The target is a DUF1918 domain-containing protein from Streptomyces, or possibly one domain of it, and the binder is an antibody Fv.

Target sequence: MSEYTEGDRVHLRNMAGGVMFNEKGHPITFRVVKVIEWENGSHNFVLHTHDRNAERMYGGSIGFPARTLKRAE

Starting design: VH: EVQLVESGAEVKKPGSSVKVSCKASGYTFNEYALHWVRQAPGQGLEWMGGILPFFGIAYYAQKFQGRVTITADESTSTAYMELSSLRSEDTAVYYCARGLPNFTAPLDVWGQGTTVTVSS VL: QSALTQPASVSGSLGQSVTISCTGTSSDIGYLGYVSWYQQHPGKAPNLMIYENNRASGVSNRFSGSKSGNTASLTISGLQAEDEADYYCSSFSDKLERVFGGGTKLTVL

Structure prediction before any mutation:
Amino acid sequence: MSEYTEGDRVHLRNMAGGVMFNEKGHPITFRVVKVIEWENGSHNFVLHTHDRNAERMYGGSIGFPARTLKRAE
Amino acid sequence: EVQLVESGAEVKKPGSSVKVSCKASGYTFNEYALHWVRQAPGQGLEWMGGILPFFGIAYYAQKFQGRVTITADESTSTAYMELSSLRSEDTAVYYCARGLPNFTAPLDVWGQGTTVTVSS
Amino acid sequence: QSALTQPASVSGSLGQSVTISCTGTSSDIGYLGYVSWYQQHPGKAPNLMIYENNRASGVSNRFSGSKSGNTASLTISGLQAEDEADYYCSSFSDKLERVFGGGTKLTVL
């Protein structure tokens, strides 16, 4: 069972554990739009957000593992 | 001013490994991904994988899974690609290239390339 | 065999325009939708020219990109001798890998 599922709202964290903020000083909220399972059974979570800069930087693509995420709200 | 400088050319025997370095300068290392793309003589470009140093994670093309290891050293702003169990078809120029963490983004800065020759 | 199909070669005369096509499946070119174009002169590293319809910093406005369905196009107008090079399209596949076209050699006549 993956830690997150499609539709979950999450924040993206750096290696220091800090949640990413937009230029207005609010935490950036992403939605999980796809769950990818790797060969070793681990998961990456493809993210989407309406914040245009964060979507350009982090949206879509290969996604992120659970350790870089934190549940929003 | 943004630069990626790769290590020098290598001549290797089949069955050995090669480790190529890519030193980044002129930008904040952790804000970008680094990718490895190779090009065999007279052939096209082939993506091998990439690393997100800020998140401590690397991704690999399926073709190279199990043979390639991509790492980064944040303190020296340097990424590494190690390819093991070398074969003659691994003879190629190996490029590092920079992109945004979103891997759909383009590869906007390229290293000069490292020639790896595998011969018996 | 490349995931993205490009013509092997194209040619044009000085001052004219050429278009290089890049076609793939929706899996290879339609996933997340972004195509980039790279120019490579002999013995040199590739150089980013176009990302979707945006030019990379320092790239002449003679270069433009477009996409319709699963076909992307690079158009070079006002051909100059230095445009003679290999050109590659690239996108990120839903197989979670970056893919490239086989390359197109542009000859300026």

The target's site joins the stretch from L12 to M20 with a helix and loop region running from E55 to T68, with strand residues I36 and W38 alongside. It offers hydrophobic side chains, arginines and backbone groups available for hydrogen bonds. Residues are numbered sequentially along each chain, not by an antibody scheme. All structures and effects here come from comparing computer predictions, and none is measured.

Q: In round 1, what does heavy-chain P101M, in CDR-H3, do?

A: Predicted binding is weaker. The proline rests against target M57 and Y58, whereas the methionine cannot be placed with confidence. Proline restricts the backbone, so it may hold this loop in a shape that a flexible residue does not maintain. The starting design stays.

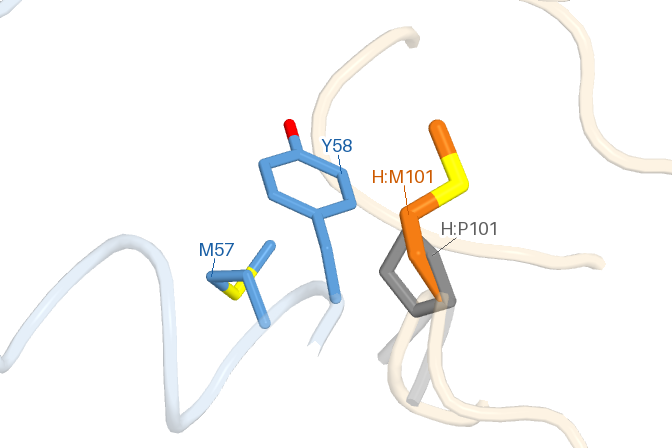
Heavy-chain P101M is shown with the old side chain in gray, the new one in orange, and target M57 and Y58 in blue. The close-ups each come from a single predicted structure, whose polar contacts are dashed; some don't hold up in repeat predictions, and the text doesn't count them.

Q: Round 2 tries heavy-chain L34M, in CDR-H1. What happens?

A: Predicted binding is about the same. Neither leucine nor methionine keeps up a contact with the target, which may be why the hydrophobic swap matters little. Heavy-chain F55 loses its contact with target M20, at no evident cost. The mutation is not kept.

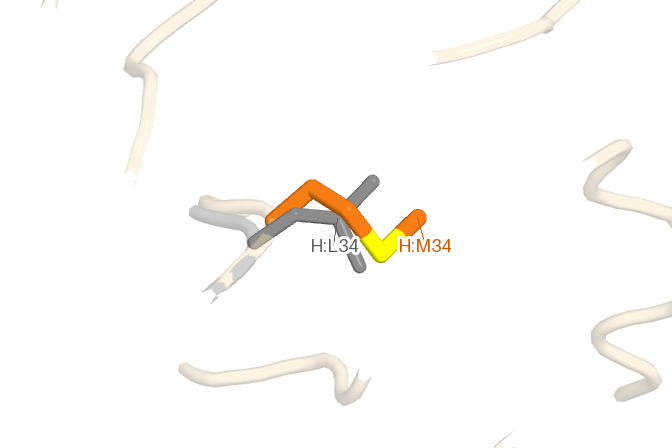
Heavy-chain L34M is shown with no target residue near enough to draw.

Q: How does heavy-chain A105R, in CDR-H3, fare in round 3?

A: It is predicted to improve binding. Alanine has no consistent contact, while the longer arginine lies against target R56. Both are positively charged, but arginines can stack their flat ends or touch along their hydrocarbon stems, and such packing may outweigh the repulsion here. This becomes the best design so far.

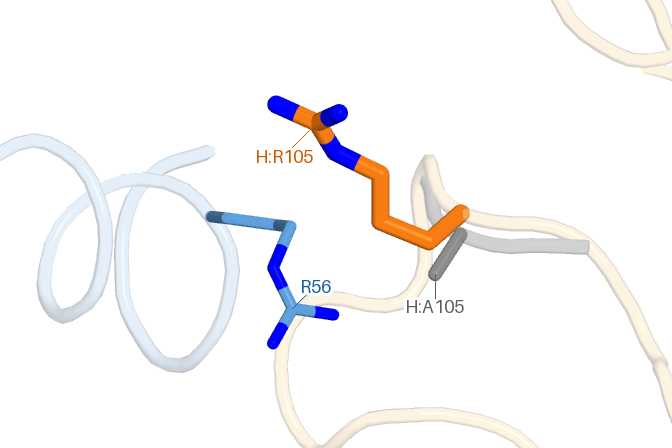
Heavy-chain A105R is shown beside target R56.

Q: Round 4 makes heavy-chain I57V, in CDR-H2. What does one carbon fewer do?

A: The design is predicted to bind better. Valine touches target P65 just as isoleucine does, and the differences lie nearby. Heavy-chain L52 gains contact with target F64, and heavy-chain F55 gains target N14 while losing T68. Heavy-chain Y59 loses its contact with target W38 and its hydrogen bond to target N44. The smaller residue may let the loop settle differently, though this mix of gains and losses gives no clear explanation. I57V is carried forward.

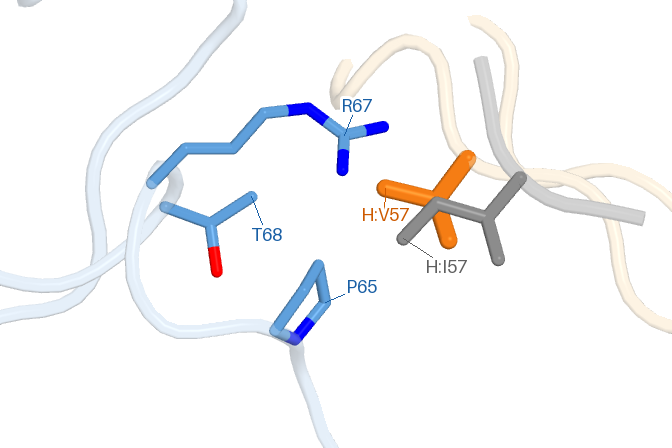
Heavy-chain I57V appears with target P65, R67 and T68.

Q: What follows from heavy-chain F54L, also in CDR-H2, in round 5?

A: Predicted binding is stronger. Like phenylalanine, leucine sits against target N14 and M20 and forms a backbone-to-backbone hydrogen bond with target M15. Elsewhere, light-chain F92 loses contact with target S61. An aromatic ring seems unnecessary here, but the contacts do not show why leucine is preferred. F54L joins A105R and I57V in the best design so far.

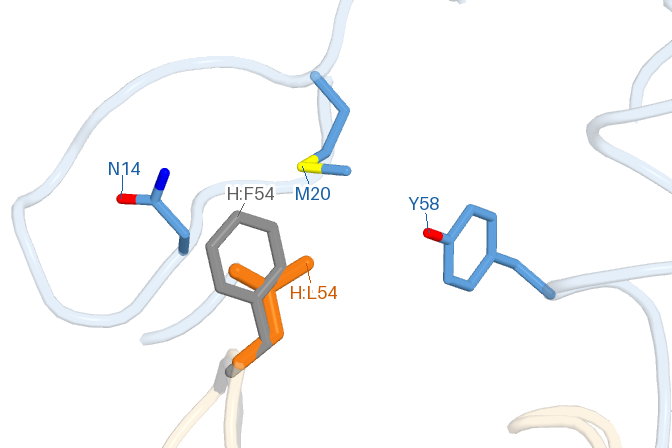
Heavy-chain F54L is drawn with target N14, M20 and Y58.

Q: Round 6 removes a hydroxyl from CDR-H2 with heavy-chain Y59F. What is the effect?

A: The variant is predicted to bind far worse. Both rings lie against target I62, but only tyrosine donates a hydrogen bond to the backbone of target G63. Since the side chains differ only by the hydroxyl, losing that bond is the likely cause. Tyrosine stays.

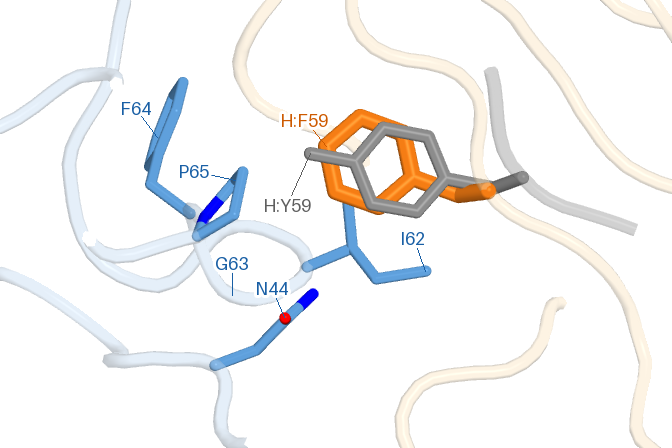
Heavy-chain Y59F is shown among target N44, I62, G63, F64 and P65.

Q: What about heavy-chain Y59R, in round 7?

A: This mutation is predicted to impair binding. Arginine keeps the contact with target I62 and adds W38, but it also lacks the bond to target G63. Light-chain F92 regains target S61, while light-chain L96 loses target I62. The added packing may explain why the penalty is smaller than with phenylalanine, and both results point to the value of the hydrogen bond. The mutation is dropped.

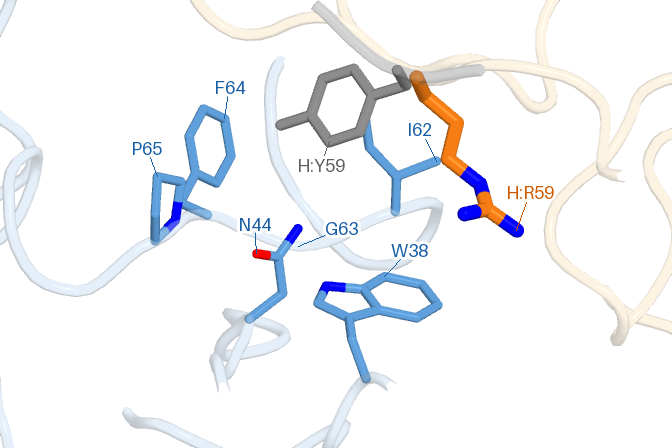
Heavy-chain Y59R appears with target residues including W38, I62 and G63.

Q: In round 8, how does heavy-chain F55L, in CDR-H2, turn out?

A: Predicted binding is much weaker. Phenylalanine touches target L12, R13, N14, M20, Y58 and F64, bridging the two main stretches of the site. Leucine retains only L12, M20 and F64, so it appears too small to span the same surface. The substitution that helps at the neighbouring position is costly here, and phenylalanine remains.

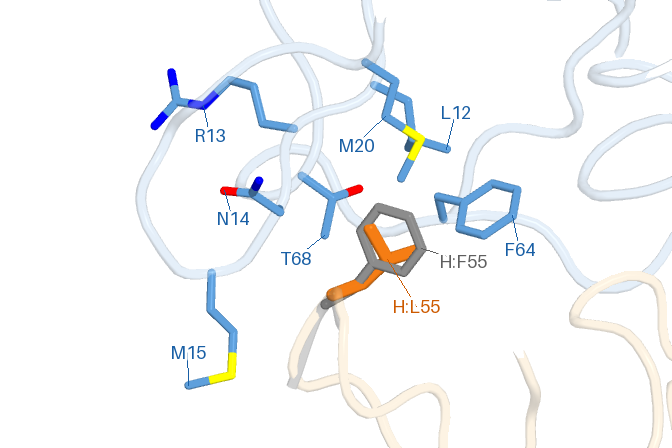
Heavy-chain F55L is drawn with target residues including L12, R13, N14, M20 and F64.

Q: Round 9 enlarges a CDR-H3 side chain with heavy-chain L100W. What results?

A: It is predicted to diminish binding sharply. Leucine fits against R56 and M57 on the target's helix, while tryptophan touches only M57. The broad, rigid ring probably cannot follow that surface as leucine does. A hydrogen bond appears between heavy-chain framework residue Q62 and target E39, but does not make up the loss. Leucine is retained.

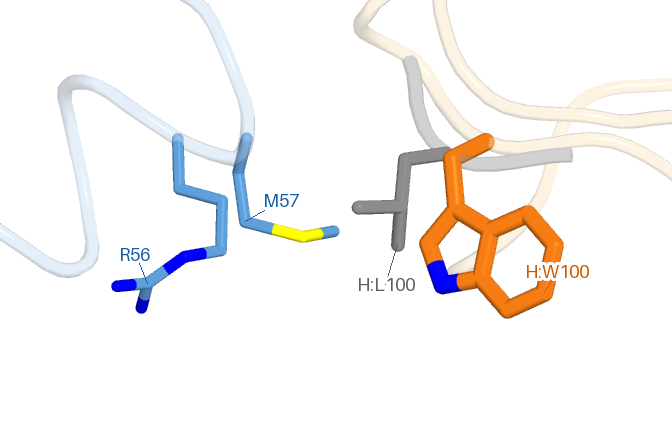
Heavy-chain L100W is shown next to target R56 and M57.

Q: What does heavy-chain G56E, in CDR-H2, do in round 10?

A: The design is predicted to bind worse. The backbone hydrogen bond to target R67 survives, and glutamate adds a contact with target M15, though no salt bridge to R67 appears. Heavy-chain Q62 also bonds to target E39, and light-chain F92 touches target S61. These gains do not explain the decline. Glycine may allow a backbone shape that is strained in residues with a side chain, and it stays.

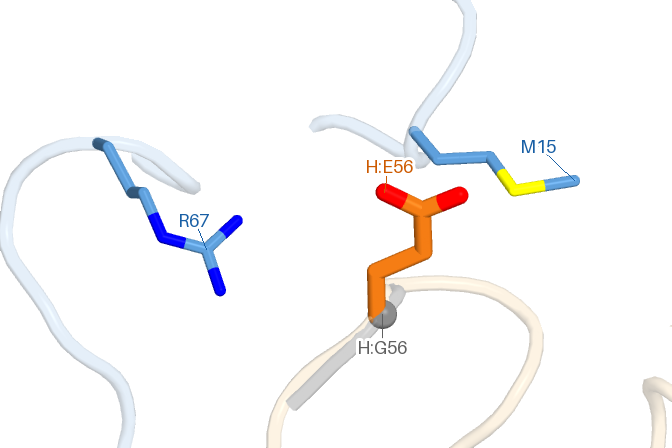
Heavy-chain G56E appears with target M15 and R67.

Q: Round 11 exchanges an amide for an acid in CDR-H3, with heavy-chain N102D. How does it fare?

A: Predicted binding is far weaker. Asparagine hydrogen-bonds to the backbone of target E55, R56 and G59, and meets target M57 through both packing and a backbone-to-backbone bond. Aspartate only grazes target R56, M57, G59 and S61, and heavy-chain R105 loses its contact with target R56. Although similar in shape, a charged aspartate side chain cannot donate hydrogen bonds and is poorly suited to facing carbonyl oxygens, which probably undoes the network. Asparagine is kept.

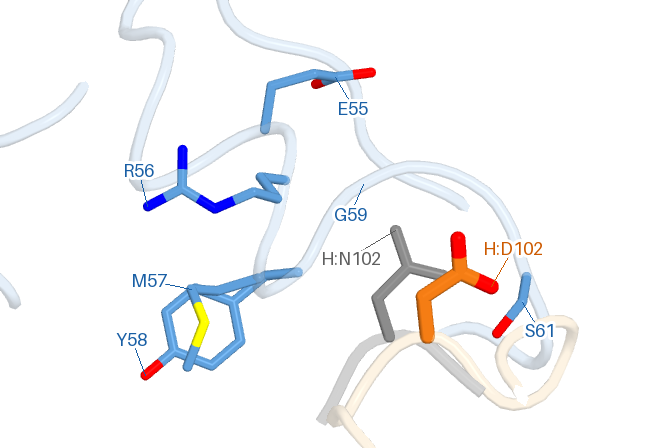
Heavy-chain N102D is drawn with target E55, R56, M57, Y58, G59 and S61.

Q: What happens with heavy-chain F55V in round 12?

A: It is predicted to impair binding severely. Valine keeps target L12 and F64 and picks up T68, but gives up R13, N14, M20 and Y58. As with leucine, hydrophobic character without the ring's reach seems insufficient. The best design so far is unchanged.

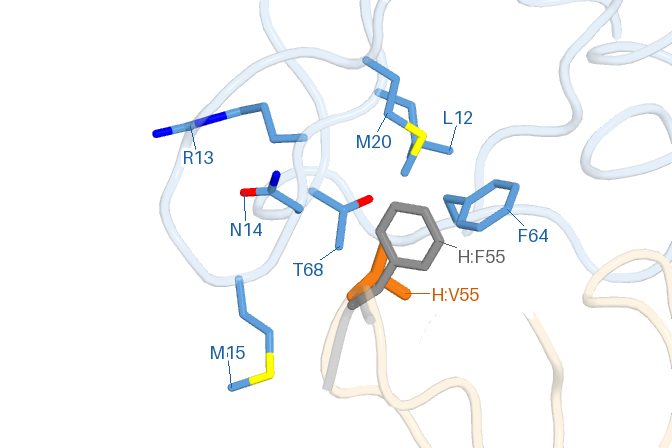
Heavy-chain F55V is shown with target residues including L12, F64 and T68.

Q: Round 13 puts a polar residue at that position with heavy-chain F55N. What is the outcome?

A: This variant is predicted to bind much worse. Asparagine has no reliably modelled position, so its contacts cannot be described. A small amide is presumably a poor replacement for a ring lying among target L12, M20, Y58 and F64. The mutation is set aside.

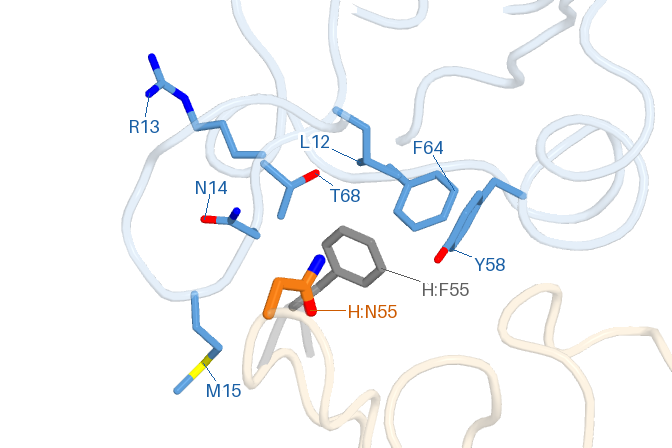
Heavy-chain F55N appears with target residues including L12, N14, Y58 and F64.

Q: And a charged residue, heavy-chain F55E, in round 14?

A: Predicted binding is again far weaker. The placement of glutamate is uncertain as well. Target R13 and R67 might look like partners for an acid, but the ring's broad packing is likely lost, and a charge is costly to bury among hydrophobic residues. Phenylalanine stays.

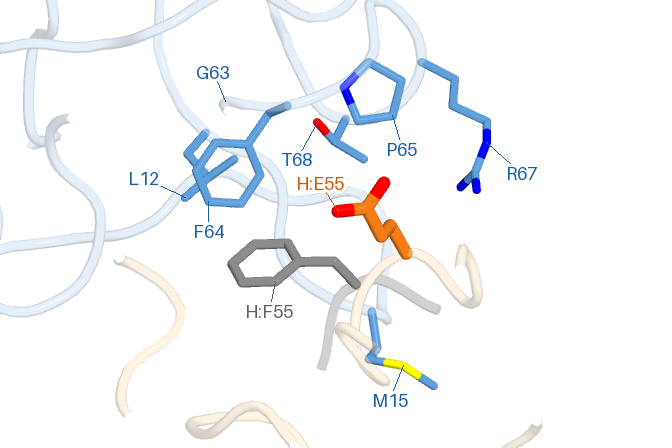
Heavy-chain F55E is drawn with target residues including L12, M15, F64 and R67.

Q: In round 15, what does heavy-chain R105A do, now that I57V and F54L are present?

A: The return to alanine is predicted to diminish binding. It removes a positive charge close to target R56, but also the packing against that residue. Target S61 gains a hydrogen bond from heavy-chain N102 and a contact with light-chain F92, without offsetting the loss. In agreement with round 3, the arginine's contact seems worth its electrostatic cost, and it is kept.

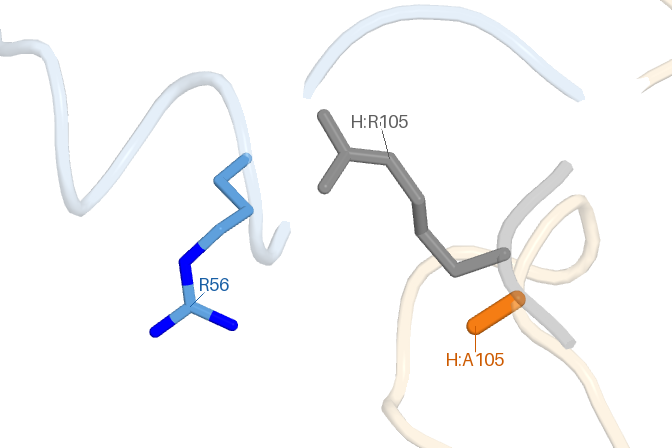
Heavy-chain R105A is shown with target R56.

Q: Round 16 tries heavy-chain G56M. How does an uncharged side chain do there?

A: Predicted binding is weaker. Like glutamate, methionine preserves glycine's backbone bond to target R67 and adds a contact with target M15. Since charged and hydrophobic replacements both lose, the cause is more plausibly glycine's backbone freedom or small size than charge, though the contacts cannot confirm this. Glycine remains.

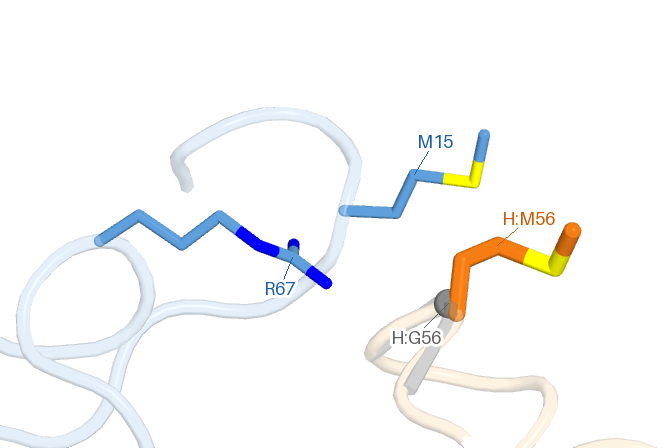
Heavy-chain G56M appears beside target M15 and R67.

The best design overall carries heavy-chain F54L+I57V+A105R. It is predicted to bind far better than the starting design, and its interface is modelled with confidence.

Final design: VH: EVQLVESGAEVKKPGSSVKVSCKASGYTFNEYALHWVRQAPGQGLEWMGGILPLFGVAYYAQKFQGRVTITADESTSTAYMELSSLRSEDTAVYYCARGLPNFTRPLDVWGQGTTVTVSS VL: QSALTQPASVSGSLGQSVTISCTGTSSDIGYLGYVSWYQQHPGKAPNLMIYENNRASGVSNRFSGSKSGNTASLTISGLQAEDEADYYCSSFSDKLERVFGGGTKLTVL

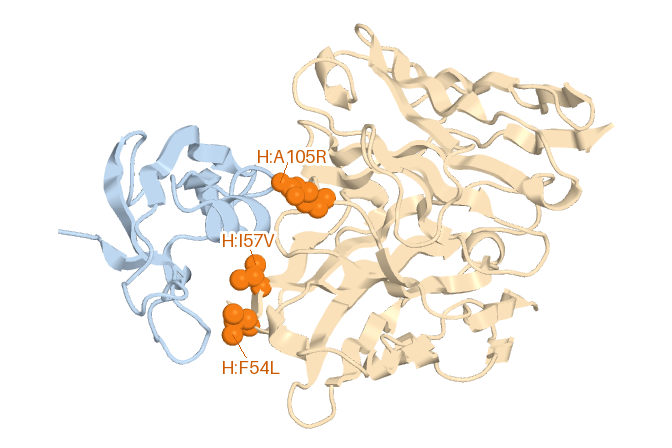
The whole final complex is shown with the target in pale blue, the binder in pale orange, and the side chains that differ from the start as orange spheres.

Against this target, the predictions favor an interface carried by heavy-chain CDR-H2 and CDR-H3. In CDR-H2, they favor phenylalanine at 55 to span the surface around target L12, M20, Y58 and F64, glycine at 56, and tyrosine at 59 to bond to the backbone of target G63. At heavy-chain 54 and 57, the smaller leucine and valine are preferred to phenylalanine and isoleucine.

In CDR-H3, they favor leucine at 100 and proline at 101 against the target's helix, asparagine at 102 to donate hydrogen bonds to its backbone, and arginine at 105 to reach target R56. Heavy-chain L52, F103 and T104 and light-chain F92 and L96 add contacts around target S61, I62 and F64, but their preferences are untested.

The changes most to avoid, by these predictions, are a smaller or polar residue at heavy-chain 55, loss of the hydroxyl at 59, tryptophan at 100 and aspartate at 102. Glutamate or methionine at heavy-chain 56, and methionine at 101, carry more moderate penalties. An added contact alone is no assurance of stronger predicted binding, especially when it costs a hydrogen bond to the target's backbone.